# Side-chain replacements in a minibinder for a Clostridium replication-relaxation protein

The target is a Clostridium replication-relaxation protein, possibly a single domain of it: MILSERDWNFLKDLYFVKILNTKRICRLYNSQKYCYVRLKLLKDNNYIKILYKLPNKENVFTLDKEGYKILGYKPIKINASPQKLLALADFYFYEKRLDPFIKFDNKYYFSYGNRKYILKIDILLKTNTWIFVIIDNEHLEEQLKKIELYYKSKQYRNLFDNFPAIVVVSSNIEKIIKNKLSNFQLLDYEKVKKWNYSYNTKKSNKYYI

The starting design is a 69-residue minibinder: GRFIIRVSKEKAVKVLKSLFKESRKLPYPTRIFLFPQGDDVILRVEAFPERIVRRILRKYGVKDYRVEN

This is the structural model for those sequences.
């Protein structure tokens, strides 16, 4: 099988985001008909596999053995809900067009007040500064508290010259406005989710200050 | 420009809901920053067309704001 540039980019992105449903993949191909043809070929040749179906019966794909082989990557473990992983994917494609540094599944071990903590950050992003990106979840307040403790511990200085800025991705304004802890950018998840992305467009939309 | 808006948390919910609704219609990213200020919040709103932000602020009677270039 001969891989197109769009196929290769799709497989590489799929490695980073772990899963994608058919609708999101078709945005990458910028054609539903072409997408279905490519998905069948990639699946039949073991580059991708169906991991499970969403409640609406839509297929969710992940990399298969030939996909890992051609990329030269080790197989990944999928331990998060499809809802969380697809939200992370939406953010990845929202930010990818700016070609930033993005690292997933970050853990920071630190001590404060004779206690040991693990700060888990979904995405570490580098633009003109380091950014902790947090996808809204039921433990958001606890996570923001740990971020404050990490700051107070000063142990972030082992990794960062300046403490990272914070972006919270959420559409739950009533929940978010009750936060008293720190300043952050609020990024509307519904806008991120509906963001139009395609490999055939080379549009550069820089953020202007 | 950039809007710096001081508003009660109750009104901020209404303003943010309207900003989100308008942002979803725009073909480019917008930026909203939250700065807690006791019972108030400061919203820093960037990359919106100015007329949209002014319309939302007028709708909810928000007058304590300034615009920066």
């Amino acid at each position: 099988m001969i891989l197109s540039e769009r196929d290769w980019n799709f497989l590489k992105d799929l490695y980073f985001v772990k899963i994608l449903n058919t609708k999101r993949i078709c945005r990458l191909y910028n054609s539903q008909k072409y997408c279905y043809v490519r998905l069948k070929l990639l699946k039949d040749n073991n580059y991708i596999k169906i991991l499970y179906k969403l409640p609406n019966k839509e297929n969710v794909f992940t990399l298969d053995k030939e996909g890992y082989k051609i990329l030269g990557y080790k197989p990944i473990k999928i331990n998060a809900s499809p809802q969380k992983l697809l939200a992370l994917a939406d953010f990845y494609f929202y930010e990818k067009r700016l070609d930033p540094f993005i690292k997933f599944d970050n853990k920071y071990y630190f001590s404060y007040g004779n206690r040991k903590y693990i700060l888990k950050i979904d995405i570490l992003l580098k633009t003109n500064t380091w950014i902790f990106v947090i996808i809204d979840n039921e433990h958001l307040e606890e996570q923001l508290k740990k971020i404050e403790l990490y700051y107070k511990s000063k142990q972030y200085r082992n990794l960062f010259d300046n403490f990272p800025a914070i972006v919270v991705v959420s559409s739950n304004i009533e929940k978010i406005i009750k936060n008293k802890l720190s300043n952050f950018q609020l990024l509307d998840y519904e806008k991120v989710k509906k963001w139009n992305y395609s490999y055939n467009t080379k549009k550069s939309n820089k953020y202007y200050i | 420009g950039r809007f710096i808006i001081r508003v009660s948390k109750e009104k901020a919910v209404k303003v943010l809901k309207s900003l989100f609704k308008e942002s979803r219609k725009l073909p480019y990213p917008t930026r909203i920053f939250l700065f807690p200020q006791g019972d108030d919040v400061i919203l820093r709103v960037e990359a919106f067309p100015e007329r949209i932000v002014r319309r939302i602020l007028r709708k909810y009677g928000v007058k304590d704001y300034r615009v920066e270039n």

The site centers on a target helix bearing Ile173, Glu174 and Ile177, and a strand running through Phe184, Gln185 and Leu186. The binder's first helix lies against the target helix and reaches Asp188 and Lys191, while its second strand pairs with the target strand. The binder loop between them meets the target's Tyr94, Arg97 and Trp195.

None of these binders has been made or tested, so all structures and binding effects are predictions.

## 1. What does Leu16Tyr + Tyr28Glu + Leu34Phe do?

The modelled interface deteriorates sharply, and the binder can no longer be placed reliably. Originally, Leu16 rests against the target's Ile173 and Ile177, Leu34 against Phe184 and Leu186, and the backbone of Tyr28 hydrogen-bonds to Lys191. Aromatic rings may crowd the spaces the leucines fill, but no single replacement can be blamed.

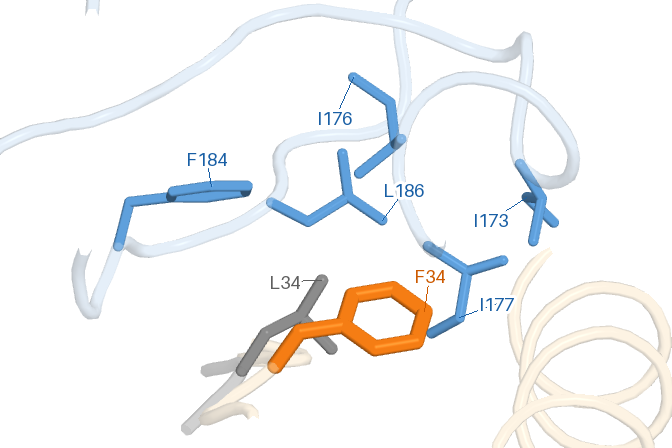
Leu34Phe, laid onto the earlier pose near Ile173, Ile177, Phe184 and Leu186, with the old side chain gray, the new one orange and target residues blue. Only one of the repeated predictions is pictured each time, with dashes for its possible hydrogen bonds; the text follows the consensus of the predictions, so the two can differ.

## 2. How does Ser23Gly fare?

It ranks about level with the starting design, which stays in place. This binder helix position hydrogen-bonds to the target's Lys191 through its backbone, which glycine does too. The binder's Arg31 also settles against Gln185, without evident benefit.

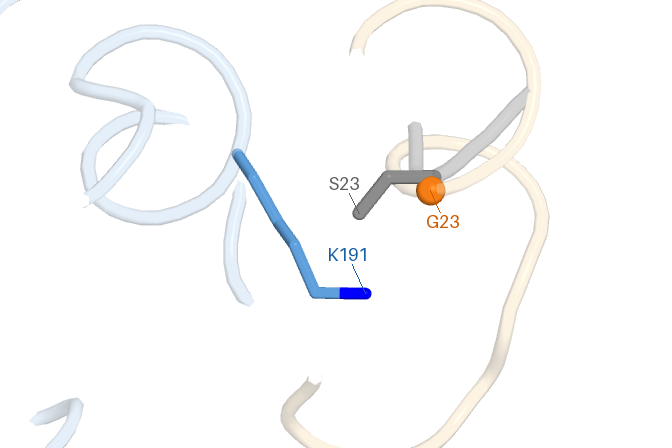
Ser23Gly beside the target's Lys191.

## 3. What comes of Phe35Ser?

The modelled interface is essentially unchanged. On the binder's pairing strand, Phe35 lies against the target's Asn183, whereas serine hydrogen-bonds to that residue's backbone. The polar contact may make up for the lost ring.

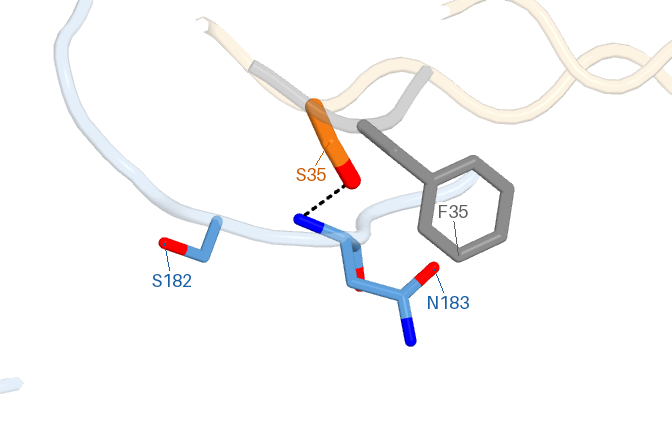
Phe35Ser near the target's Ser182 and Asn183.

## 4. What is the effect of Phe33Lys?

The replacement is computed to be neutral. Phe33, on the same binder strand, leans on the target's Gln185, and lysine touches both Gln185 and Phe184. Its long hydrocarbon stem seems an adequate substitute for the ring.

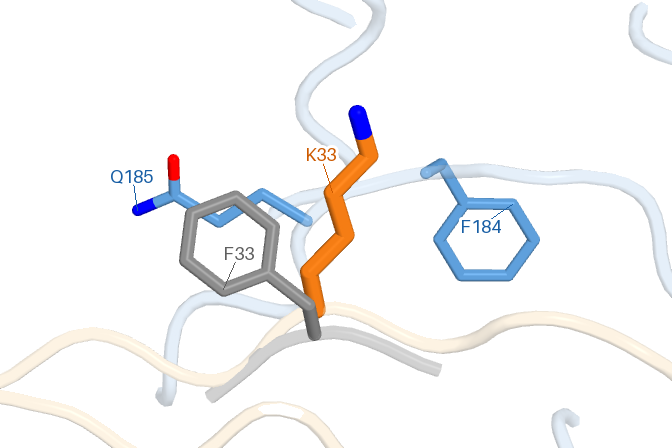
Phe33Lys with the target's Phe184 and Gln185.

## 5. How does Val41Ile compare?

It ranks better and becomes the best design so far. Position 41, on the binder's third strand, only grazes the target's Ile177 with either side chain, so the contacts do not explain the gain. Isoleucine's extra carbon might fill space at the edge of this hydrophobic patch or firm up the binder's core.

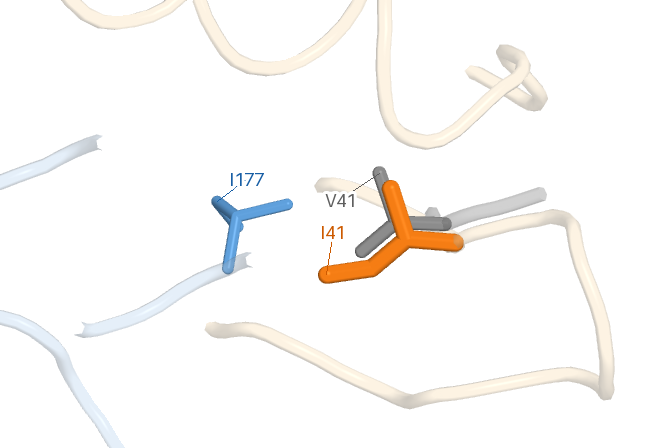
Val41Ile near the target's Ile177.

## 6. What happens with Leu34Ala?

Against the best design so far, now carrying Ile41, the change is computed to be highly unfavorable, and no dependable binding pose emerges. The binder's Leu34 both pairs its backbone with the target's Phe184 and nestles against Phe184 and Leu186. Alanine could offer the same backbone bond, so the likely problem is the hydrophobic space it leaves empty.

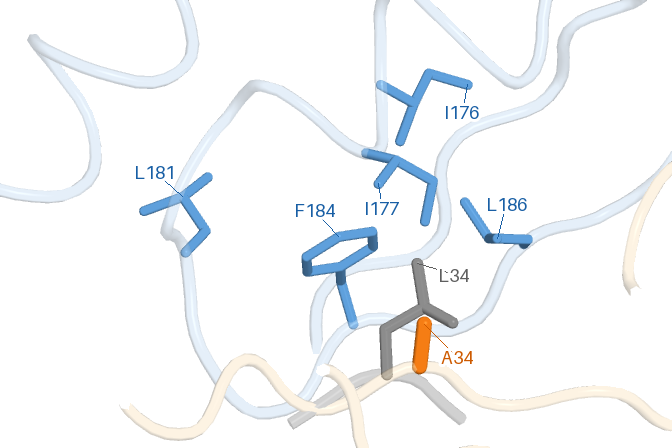
Leu34Ala among the target's Ile176, Ile177, Leu181, Phe184 and Leu186.

## 7. What does Val13Met do?

It ranks far worse, leaving the binder's placement uncertain. From the first binder helix, Val13 fits against the target's Ile173, Glu174 and Ile177. Methionine is also hydrophobic but longer, and probably lacks room where the helices meet.

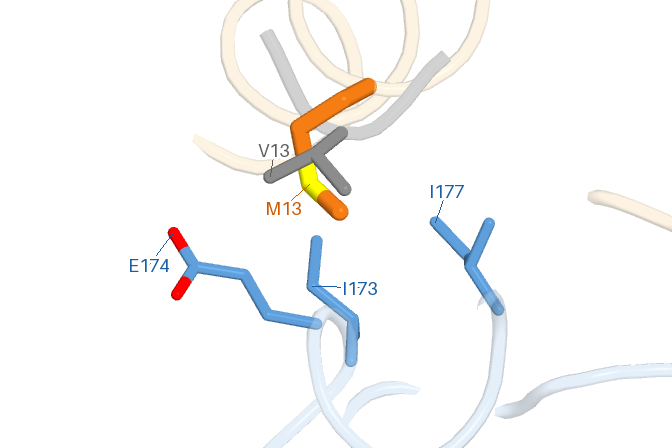
Val13Met facing the target's Ile173, Glu174 and Ile177.

## 8. How does Leu34Ile fare?

The modelled interface deteriorates. Isoleucine keeps the backbone bond to the target's Phe184 and still touches Phe184 and Leu186, and the binder's Ile41 now rests on Ile177. Those contacts do not account for the loss. Isoleucine matches leucine in size but branches nearer the backbone, which suggests that shape matters here.

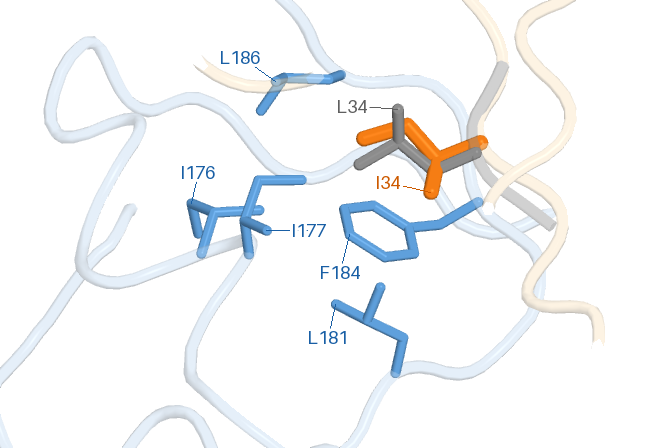
Leu34Ile among the target's Ile176, Ile177, Leu181, Phe184 and Leu186.

## 9. What comes of Ser8Thr + Arg31His + Arg44Gln?

The modelled interface improves, and all three join Ile41 in the best design so far. On the pairing strand, Arg31 only brushes the target's Gln185, while the shorter histidine hydrogen-bonds to it. Binder positions 8 and 44, on the first and third strands, have no lasting target contact before or after. The new bond is a plausible cause, but no trial isolates it.

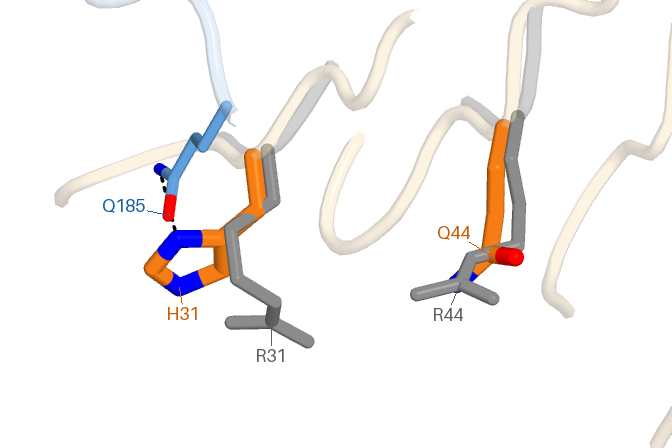
Arg31His and Arg44Gln, shown with the target's Gln185.

## 10. What is the effect of Lys9Tyr + Pro29Trp + His31Tyr?

This combination ranks worse than the best design so far. In the binder helix, Tyr9 keeps lysine's contact with the target's Ile177 and adds Lys180. In the loop, Pro29 sits against Tyr94, Arg97 and Trp195, whereas tryptophan gives up Arg97 and reaches Leu187, Lys191 and Val192. Tyr31 loses histidine's hydrogen bond to Gln185.

Nearby, the binder's Arg24 gains a backbone bond to Lys194, but Arg24 and Leu26 lose contacts with Lys191, and Tyr28 leaves Tyr208. A disturbed loop or the missing Gln185 bond could outweigh the added contacts.

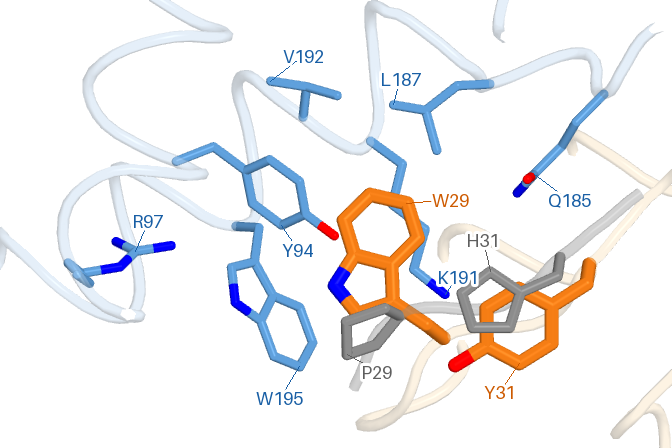
Pro29Trp and His31Tyr with the target's Tyr94, Arg97, Gln185, Lys191 and Trp195.

## 11. How does Ser23Trp + Ile32Leu + Leu34Lys compare?

The set is computed to be very unfavorable, with no trustworthy pose. In the best design so far, Ser23 bonds to the target's Lys191 through both backbone and side chain, while Ile32 and Leu34 pair with Leu186 and Phe184. Putting a charged lysine into leucine's hydrophobic seat is a likely cost, though the other replacements may contribute.

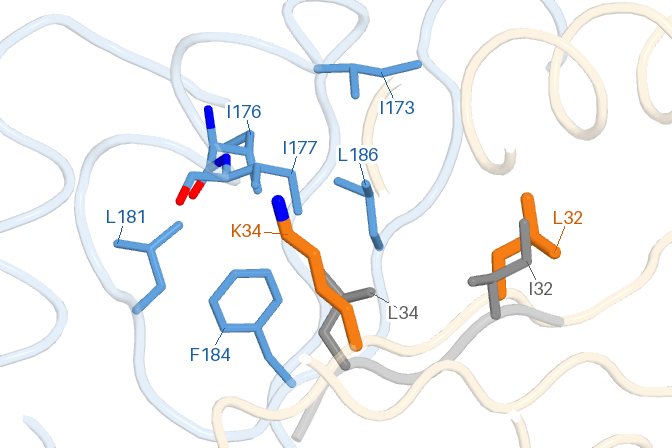
Leu34Lys and Ile32Leu, laid onto the earlier pose near the target's Ile177, Phe184 and Leu186.

## 12. What happens with Tyr28Phe + Phe33His + Leu34Ile?

The design ranks worse. Phe28 keeps the binder loop's backbone bond to the target's Lys191 but loses tyrosine's contact with Tyr208. His33 touches Phe184 as well as Gln185. Ile34 keeps its backbone pairing, but its side chain meets only Leu186, no longer Phe184. Since Leu34Ile is unfavorable alone, it may be enough to explain the result.

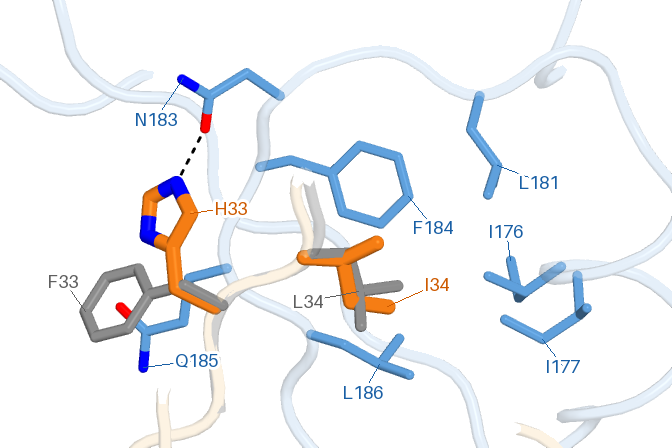
Leu34Ile and Phe33His along the target's Phe184, Gln185 and Leu186.

## 13. What does Phe20Leu + Ser23Thr + Pro36Gln do?

The modelled interface deteriorates greatly. In the binder helix, Phe20 spans the target's Ile173, Leu186 and Asp188, and leucine falls short of Leu186. Thr23 keeps both bonds to Lys191 and also leans on it. Gln36 trades proline's fit against Leu181, Ser182 and Asn183 for contact with Lys180 and a backbone bond to Ser182.

The binder's Leu34 gains a backbone bond with Asn183, while Tyr28 loses Tyr208. Removing the ring that bridges the target's helix and strand is a reasonable suspect, although that replacement is not tried alone.

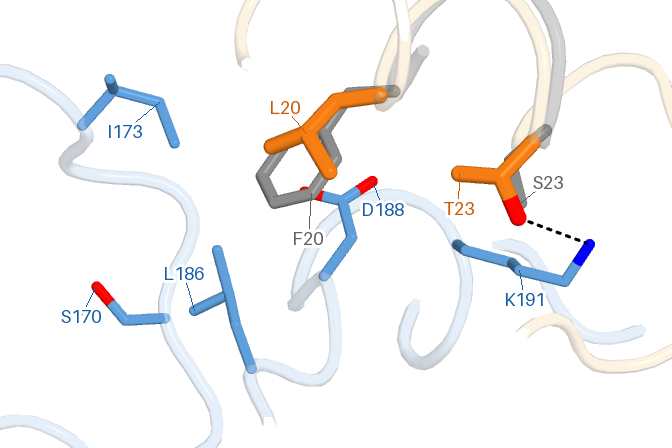
Phe20Leu and Ser23Thr with the target's Ile173, Leu186, Asp188 and Lys191.

## 14. How does Pro36Leu fare?

The ranking scarcely moves. At this end of the pairing strand, leucine gives up proline's fit against the target's Leu181, Ser182 and Asn183, instead touching Lys180 and forming a backbone bond to Asn183. Unlike proline, it has a backbone NH available for bonding. This may offset the loss of the binder's Ser23 side-chain bond to Lys191 and Tyr28 contact with Tyr208.

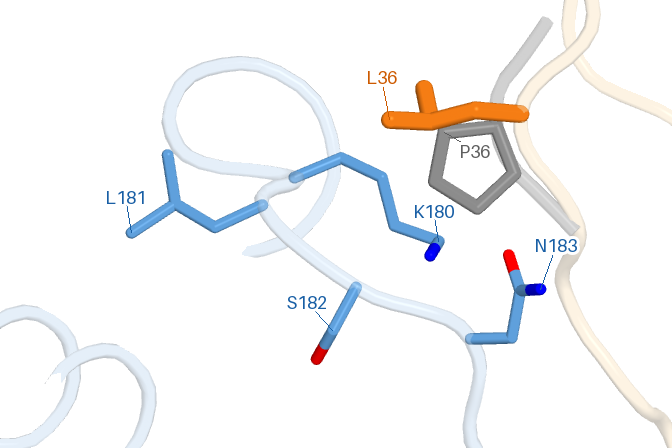
Pro36Leu beside the target's Lys180, Leu181, Ser182 and Asn183.

## 15. What comes of Ser18Asp + Ser23Gly + Arg51Tyr?

Together they are computed to be neutral. Binder positions 18 and 51, in the first and second helices, make no persistent target contact either way. Gly23 loses the side-chain bond to the target's Lys191 but keeps the backbone one, and Tyr28 parts from Tyr208. As in trial 2, the serine side chain appears dispensable.

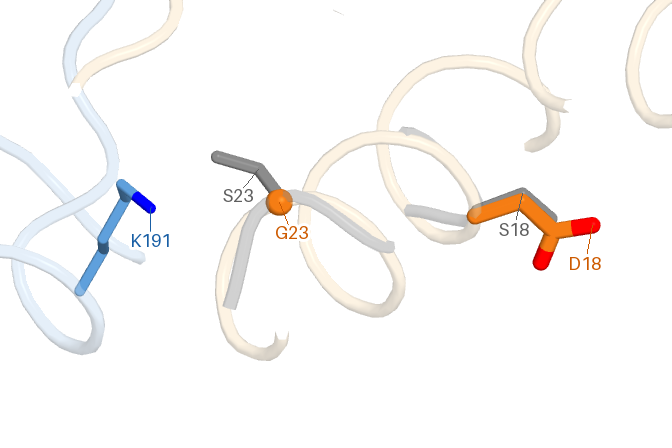
Ser23Gly and Ser18Asp, shown with the target's Lys191.

## 16. What is the effect of Phe33Tyr?

The modelled interface holds steady. Tyrosine lies against the target's Gln185 as phenylalanine does, and its hydroxyl brings no evident advantage. The binder's Tyr28 again loses Tyr208 with little apparent cost.

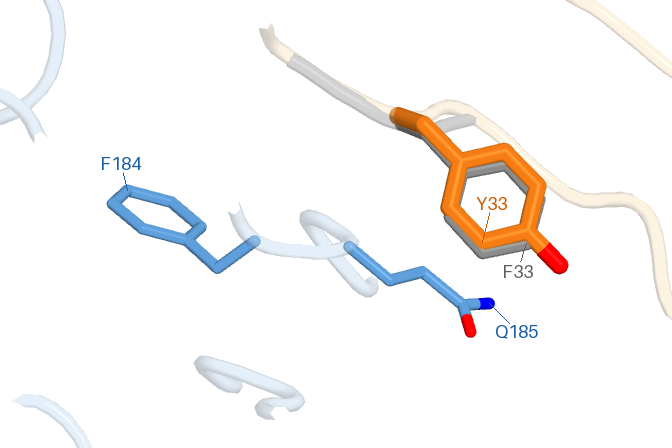
Phe33Tyr with the target's Phe184 and Gln185.

## What does this target want from a binder?

The best design overall comes from trial 9 and carries Ser8Thr + Arg31His + Val41Ile + Arg44Gln. It ranks far better than the start, and its interface is predicted with confidence.

Its sequence is: GRFIIRVTKEKAVKVLKSLFKESRKLPYPTHIFLFPQGDDIILQVEAFPERIVRRILRKYGVKDYRVEN

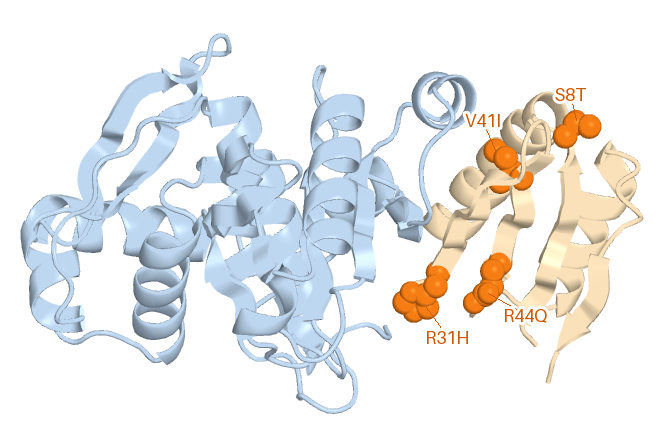
The final complex, with the target pale blue, the binder pale orange and side chains that differ from the start as orange spheres.

The predictions favor a closely fitted hydrophobic center beside a paired strand. The clearest preferences are leucine at binder position 34, against the target's Phe184 and Leu186, and compact valine at 13, against Ile173 and Ile177. Isoleucine is favored over valine at 41, where it rests on Ile177 in the final model. Leu16 and Phe20 complete this center, though the evidence for keeping them comes only from combined replacements.

Around it, the best model retains backbone pairing through binder residues 32 and 34 and backbone bonds to the target's Lys191. Salt bridges join the binder's Lys17 and Arg24 to Glu174 and Asp188, though neither is varied. Pro29 against Tyr94, Arg97 and Trp195, and His31 bonded to Gln185, are also worth keeping, with their separate contributions uncertain.

Binder positions 23, 33, 35 and 36 each tolerate some change without a predicted gain. The computed results argue against shrinking or reshaping Leu34 or lengthening Val13 and, less directly, against adding charge or aromatic bulk to the hydrophobic center or removing the ring of Phe20.